The target was a winged helix-turn-helix transcriptional regulator from Archaea.

Target sequence: MSSFSGLPKFVTSSEVRRKLLGHLAKEAMTPTELASIEKKHISHVSRALAELKAQGLVEPVFAQSREKYYRATHHGLSLYQSVLNSPK

Starting nanobody, numbered sequentially along the chain: QVQLVESGGGSVQAGGSLRLSCAASGSISSIDAMGWFRQAPGKEREGVAALNTRSGSTYYADSVKGRFTVSLDNAKNTVYLQMNSLKPEDTALYYCAASRIYSFRRLRYKDYDYWGQGTQVTVSA

In silico complex, binder last:
Amino acid sequence: MSSFSGLPKFVTSSEVRRKLLGHLAKEAMTPTELASIEKKHISHVSRALAELKAQGLVEPVFAQSREKYYRATHHGLSLYQSVLNSPK
Amino acid sequence: QVQLVESGGGSVQAGGSLRLSCAASGSISSIDAMGWFRQAPGKEREGVAALNTRSGSTYYADSVKGRFTVSLDNAKNTVYLQMNSLKPEDTALYYCAASRIYSFRRLRYKDYDYWGQGTQVTVSA
């Protein structure tokens, strides 16, 4: 059971959502990079990214190379730090 | 727009140290990454170190790990590169760079949007 409001449970109840948010809190990554690191099919990553974006936790951003990256929003970073960085 | 101005380059004997500075100005609130790159004559530009301006996380090329340290002074909007135990192979024109993203690839120069003019570092045997 989540020890926080419903939004932290939205993240912690899905391994894919939780892990993707954790990566994106540290660095910007493309869906292909996320799929490779998590060893998941690109469709699972894309669905989880869409779910996270819908909640304002991640956002797309374009680099000079025209590649579409995602990164955690300020809200997503705060949520990750407060929920997933439990004391100890 | 973001302007980057490097300083601190010079000549030093092998084993010596130098500290490079990169002062950033302009629309710097949009910058998630700052990094150092270098280019020796006849060689391709290569990444040296990167810093995530939001988290403070750092990343280093294998060739400089343990010898170089990148850091940020938020009050001065200045990134530093402390270079210790310098080798002749470190001789290059050193560039400061900035990006709107802190990319997973960290040291891929094509991901960096803004560049300084460069400062020369020469390490003699």
């Amino acid at each position: 059971m989540s020890s926080f409001s419903g939004l932290p449970k939205f993240v912690t109840s899905s391994e894919v959502r939780r892990k993707l948010l954790g990566h994106l809190a540290k660095e910007a990554m493309t869906p292909t990079e996320l799929a490779s690191i998590e060893k998941k099919h690109i469709s699972h990553v894309s669905r989880a990214l869409a779910e996270l974006k819908a909640q304002g936790l991640v956002e797309p951003v374009f680099a000079q190379s025209r590649e579409k990256y995602y990164r955690a929003t300020h809200h997503g970073l705060s949520l990750y730090q407060s929920v997933l960085n439990s004391p100890k | 727009q973001v302007q980057l101005v490097e300083s601190g380059g010079g000549s030093v004997q092998a084993g010596g140290s130098l500290r490079l500075s990169c002062a950033a100005s302009g629309s710097i609130s949009s910058i998630d990454a700052m990094g150092w790159f270098r280019q020796a004559p006849g060689k391709e530009r290569e990444g040296v170190a990167a810093l995530n301006t939001r988290s403070g996380s750092t990343y280093y090329a294998d060739s400089v790990k343990g010898r170089f340290t990148v850091s940020l002074d938020n009050a001065k909007n200045t990134v530093y590169l402390q270079m210790n135990s310098l080798k002749p192979e470190d001789t290059a024109l050193y560039y400061c760079a900035a990006s709107r993203i802190y990319s997973f690839r960290r040291l891929r120069y094509k991901d960096y949007d803004y560049w300084g003019q460069g400062t020369q570092v020469t390490v003699s045997a």

All structures and binding outcomes described here were predicted computationally, and none was measured in an experiment.

## Candidate 1: N52L and R105L

Replacing N52 in CDR2 and R105 in CDR3 with leucine was a predicted setback. Two polar side chains became hydrophobic, but neither the starting design nor the candidate could be placed reliably on the target, so contacts offered no explanation.

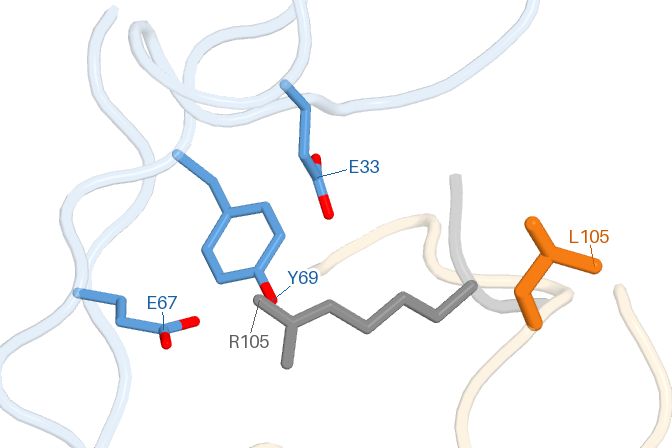
R105L near target E33, E67 and Y69, with the old side chain in gray, the new one in orange and target residues in blue. Here and below, any dashes link polar atoms that lie close in one sampled model; the description keeps to bonds found in a majority of the models.

## Candidate 2: F104P

F104P, in CDR3, appeared to impair predicted binding. Proline removed an aromatic ring and a backbone hydrogen-bond donor while restricting the loop. With both poses uncertain, it was unclear which change mattered.

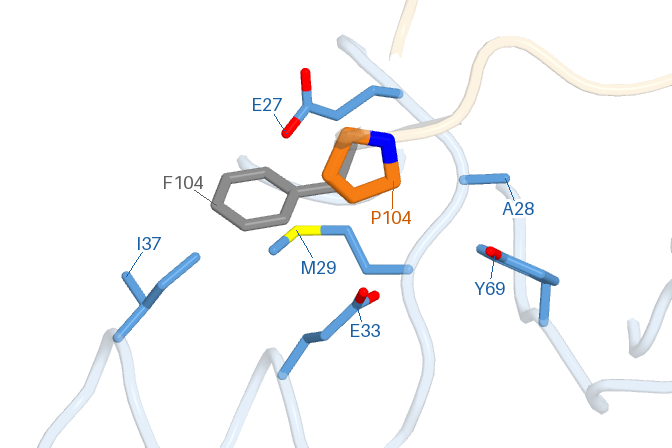
F104P near target E27, M29, E33 and Y69.

## Candidate 3: D32Q and Y102N

For D32Q in CDR1 with Y102N in CDR3, predicted binding was down. The pair removed a negative charge and an aromatic ring, but again no dependable pose showed what had been lost.

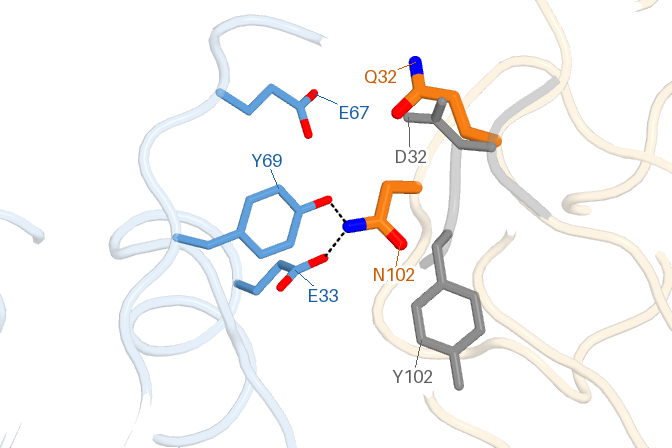
Y102N and D32Q near target E33, E67 and Y69, with the old binder laid onto the new pose.

## Candidate 4: R105N

R105N was a setback in the prediction. This single replacement suggested that arginine's length or charge was useful, although the binding geometry remained unresolved.

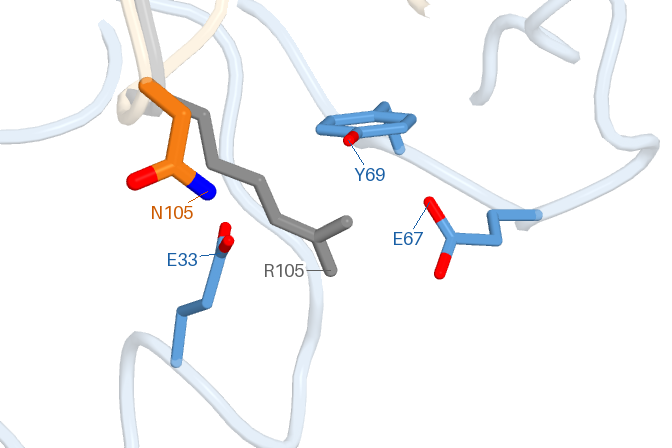
R105N near target E33, E67 and Y69.

## Candidate 5: R105Y and D111L

The CDR3 pair R105Y and D111L appeared to have little effect on predicted binding. Opposite charges were removed together and their effects may have cancelled, but no credible pose supported that reading. The starting sequence remained the best design so far.

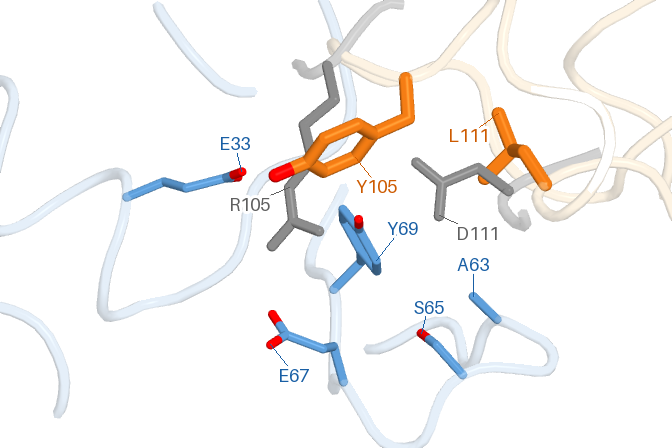
R105Y and D111L near target E33, A63, S65, E67 and Y69.

## Candidate 6: S55T and F104T

With S55T in CDR2 and F104T in CDR3, predicted binding was up, and a well-defined pose emerged. Binder T55 grazed the target's helical residues A25 and L77. Binder T104 lay against the target's loop residues E27 and M29 and hydrogen-bonded to its E33.

Threonine plausibly suited this acidic patch because it offered a hydroxyl, which both phenylalanine and proline lacked. Neither replacement was tested alone, and both were carried forward.

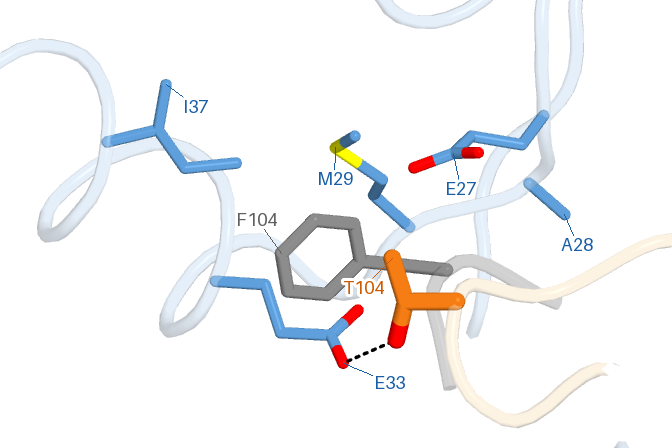
F104T near target E27, M29 and E33.

## Candidate 7: I101L and Y102F

I101L with Y102F, both in CDR3, amounted to a predicted setback. Binder I101 had rested on target A28, V61 and Y69, while Y102 had packed against target E27 and formed a backbone-to-backbone hydrogen bond with A28. The candidate had no reliable pose. Conservative as the replacements were, isoleucine's branching, tyrosine's hydroxyl or both seemed to matter.

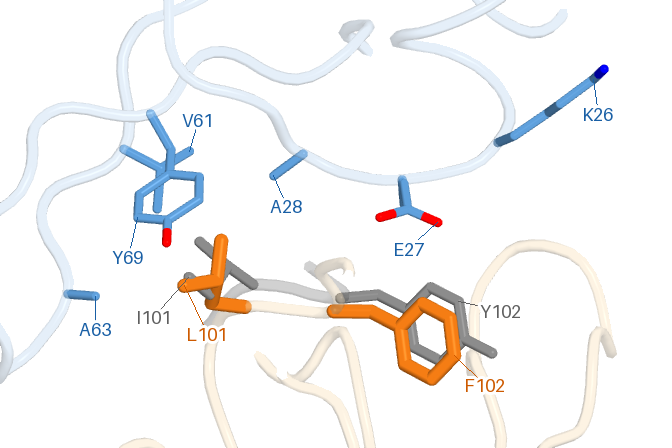
I101L and Y102F near target E27, A28, V61 and Y69.

## Candidate 8: R100N and Y112W

The CDR3 replacements R100N and Y112W appeared to improve predicted binding greatly. Binder N100 preserved arginine's hydrogen bond to the backbone of target F62. Y112 had only brushed target Q64, and W112 made no persistent contact.

Elsewhere, binder T104 gained backbone and side-chain hydrogen bonds to target E27, and R105 settled against target E33. Some packing was lost, between binder I101, S103 and T104 and target A28, Y69 and M29, respectively. The benefit may have come from a reseating of CDR3, since the replaced residues gained no contacts themselves. Both replacements were kept.

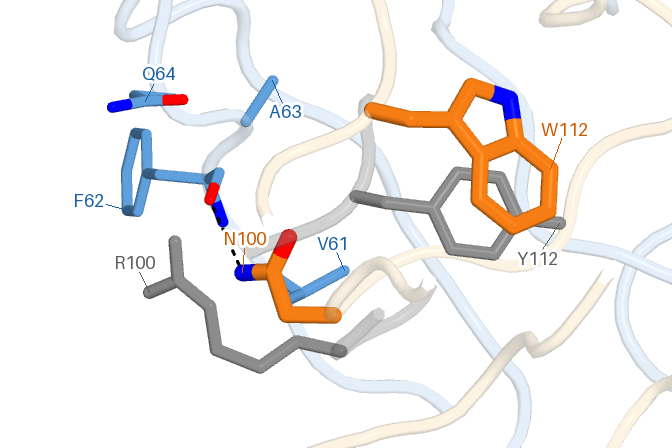
R100N and Y112W near target V61, F62, A63 and Q64.

## Candidate 9: D32Y and R105F

For D32Y with R105F, predicted binding was sharply down. Binder D32 had formed a salt bridge with target R71, and R105 had lain against target E33. Neutral aromatic rings could reproduce neither charge pairing, which may explain why the pose became uncertain, although their separate costs were unknown.

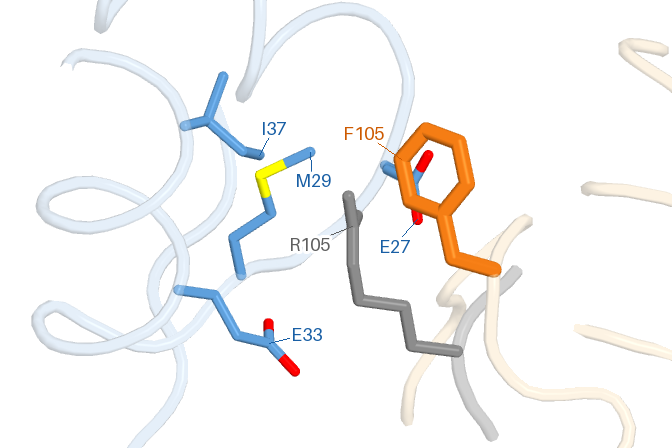
R105F near target E27, M29 and E33, with the variant laid onto the earlier design's pose.

## Candidate 10: S103N and R105Y

S103N with R105Y, both in CDR3, was a predicted setback. Binder S103 had made only glancing contact with target E27 and A28, whereas N103 hydrogen-bonded to E33 and the A28 backbone and packed on Y69. Y105, however, lost arginine's contact with target E33. Removing a positive charge beside this glutamate may have outweighed the new bonds.

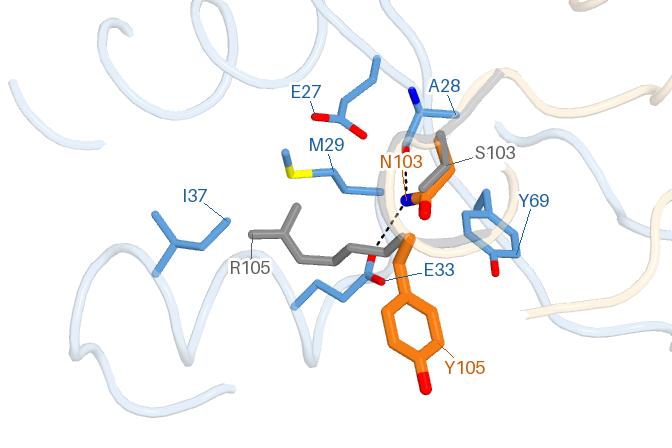
S103N and R105Y near target E27, A28, E33 and Y69.

## Candidate 11: S57F and S103N

S57F in CDR2, combined with S103N, appeared to improve predicted binding. Binder S57 had lacked a steady partner, but F57 packed against target K26, whose long aliphatic side chain could suit a ring. N103 again reached target A28, E33 and Y69. The retained R105 now formed a salt bridge with target E33, and binder D32 gained packing against target R71.

The contrast with candidate 10 suggested value in R105, F57 or both, without isolating the effect of N103. This candidate became the best design so far.

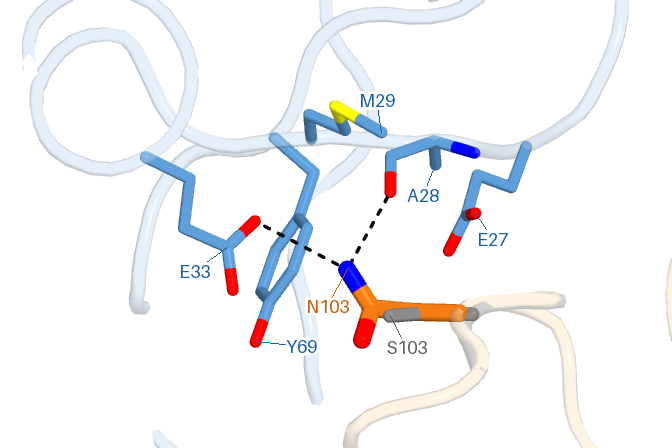
S103N near target A28, E33 and Y69.

## Candidate 12: L107R

With L107R in CDR3, predicted binding was up, and the replacement was retained. Neither leucine nor arginine touched the target consistently, so direct contacts did not explain the gain. An influence on loop shape or overall charge was possible.

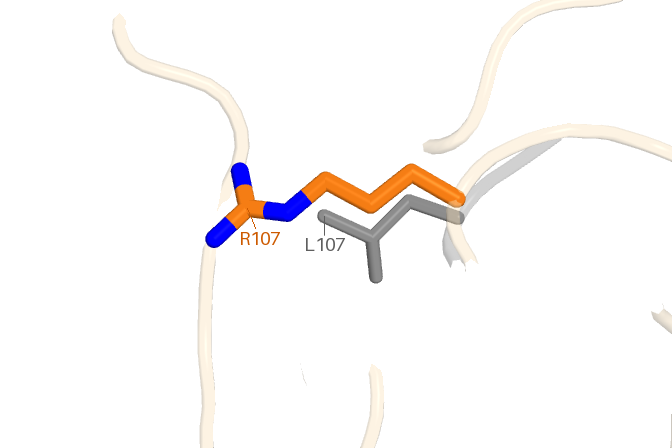
L107R, with no target residue close enough to be drawn.

## Candidate 13: F57P and I101W

F57P with I101W was a large predicted setback. Binder F57 had covered target K26, and I101 had fitted against V61, A63 and Y69 on the target's strands. The candidate could no longer be positioned with confidence. Tryptophan may have been too bulky for that surface, while proline removed the aromatic ring and may have distorted CDR2.

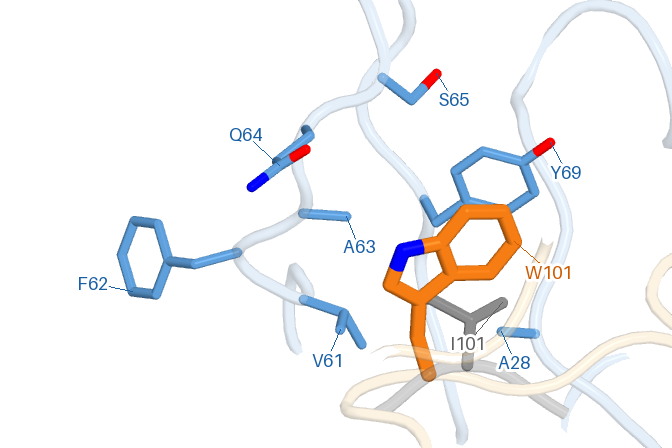
I101W near target V61, A63 and Y69.

## Candidate 14: N100L and D113T

The CDR3 pair N100L and D113T appeared to impair predicted binding severely. Binder L100 merely skimmed target F62, and T113 lost aspartate's light contact with target Q64. Binder I101 regained packing on target A28, but R54 and N103 lost theirs on target R71 and Y69, respectively.

Both arginine and asparagine at position 100 had hydrogen-bonded to the F62 backbone. The inability of leucine's side chain to do so was a plausible cause, although D113T may have contributed.

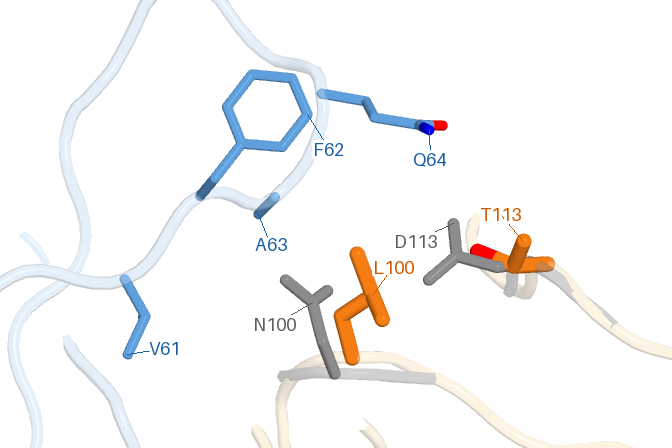
N100L and D113T near target F62, A63 and Q64.

## Candidate 15: Y102Q

For Y102Q, predicted binding was steeply down, and no trustworthy pose remained. Binder Y102 had packed on target K26 and E27 while its backbone bonded to that of A28. Glutamine could in principle make the same backbone bond, so the tyrosine side chain probably helped hold the segment in place. This agreed with the setbacks in the paired candidates containing Y102N and Y102F.

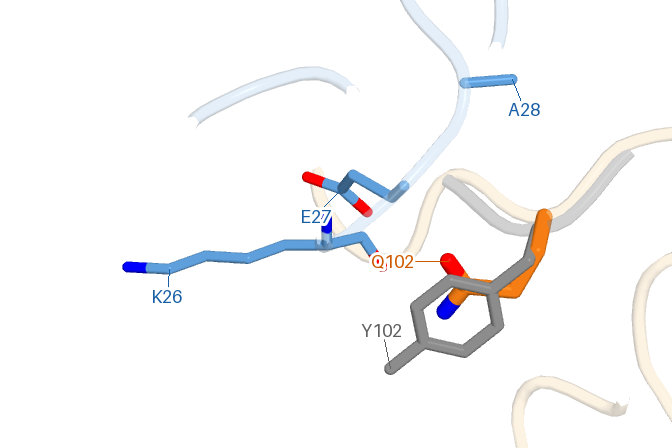
Y102Q near target K26, E27 and A28.

## Candidate 16: T55M and N103R

T55M with N103R was a major setback in the prediction. Binder T55 had packed on target L77, and N103 had linked target A28, E33 and Y69. With two longer side chains, the pose became unreliable. Arginine might have complemented target E33 in charge, but crowding at either position could have overridden any such benefit.

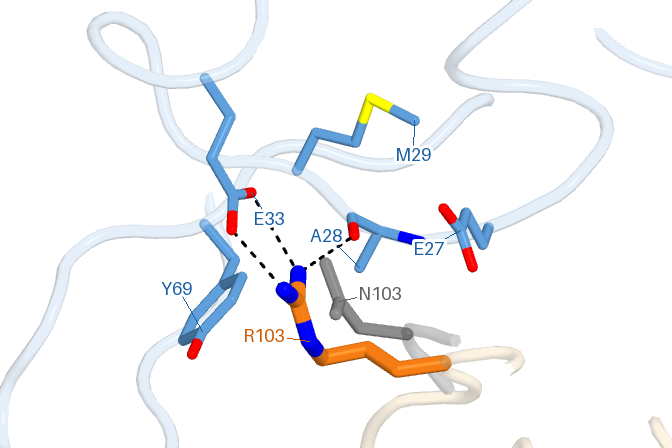
N103R near target A28, E33 and Y69.

## Candidate 17: N52S and F57Y

The CDR2 pair N52S and F57Y appeared to leave predicted binding about the same. Binder S52 lost asparagine's hydrogen bond to the backbone of target K26, while Y57 preserved the ring's packing on that lysine. Binder R106 gained a hydrogen bond to target Y69, and R54 lost its packing on target R71. The changes may have been minor or mutually offsetting, and the pair was not kept.

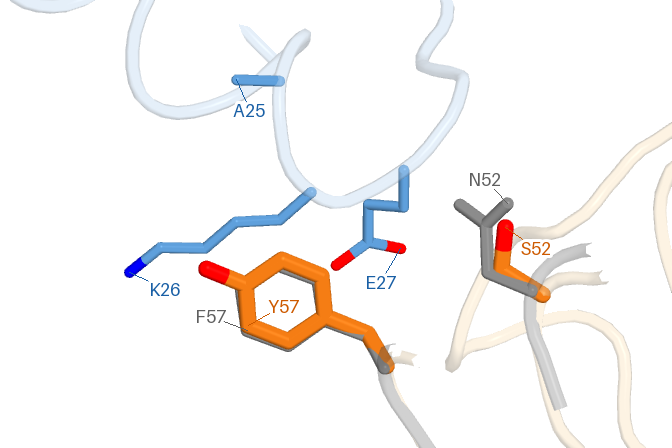
F57Y and N52S near target A25, K26 and E27.

## The final design and the target's preferences

Candidate 12 was the best overall, carrying S55T, S57F, R100N, S103N, F104T, L107R and Y112W. Its predicted binding was far better than that of the starting design, and its interface was modelled with confidence.

Final sequence: QVQLVESGGGSVQAGGSLRLSCAASGSISSIDAMGWFRQAPGKEREGVAALNTRTGFTYYADSVKGRFTVSLDNAKNTVYLQMNSLKPEDTALYYCAASNIYNTRRRRYKDWDYWGQGTQVTVSA

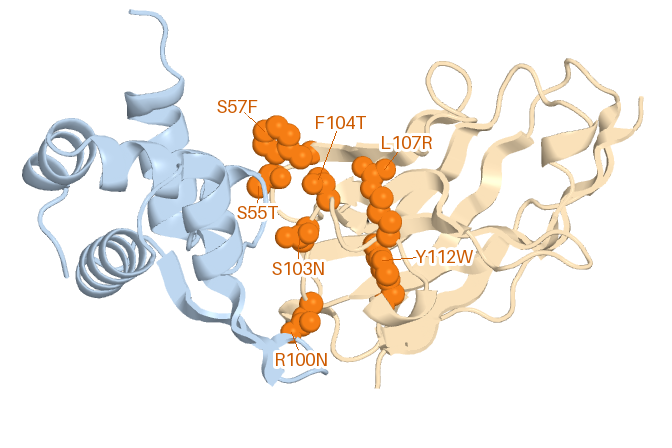
The final complex, with the target in pale blue, the binder in pale orange and side chains differing from the start as orange spheres.

The predictions favored an interface carried mainly by binder positions 100 to 106. Position 100 suited a hydrogen-bond donor for the target's F62 backbone, 101 an isoleucine against target V61, A63 and Y69, and 102 a tyrosine over target K26 and E27. Compact polar residues, N103 and T104, supplied hydrogen bonds around target E27, A28 and E33. Binder R105 formed salt bridges with both glutamates, and R106 packed on target Y69. Arginine was also favored at 107, without a steady contact.

Around this core, the models favored an acidic residue at binder position 32 opposite target R71, a small threonine at 55 against target L77, and an aromatic ring at 57 against target K26. Binder N52 and R54 added hydrogen bonds to the target backbone at K26 and A72, although the first seemed dispensable.

Single replacements argued against glutamine at 102, proline at 104 and asparagine at 105. Less directly, paired replacements argued against removing the charge at 32, placing leucine at 100 or proline at 57, and enlarging the final side chains at 55, 101 or 103.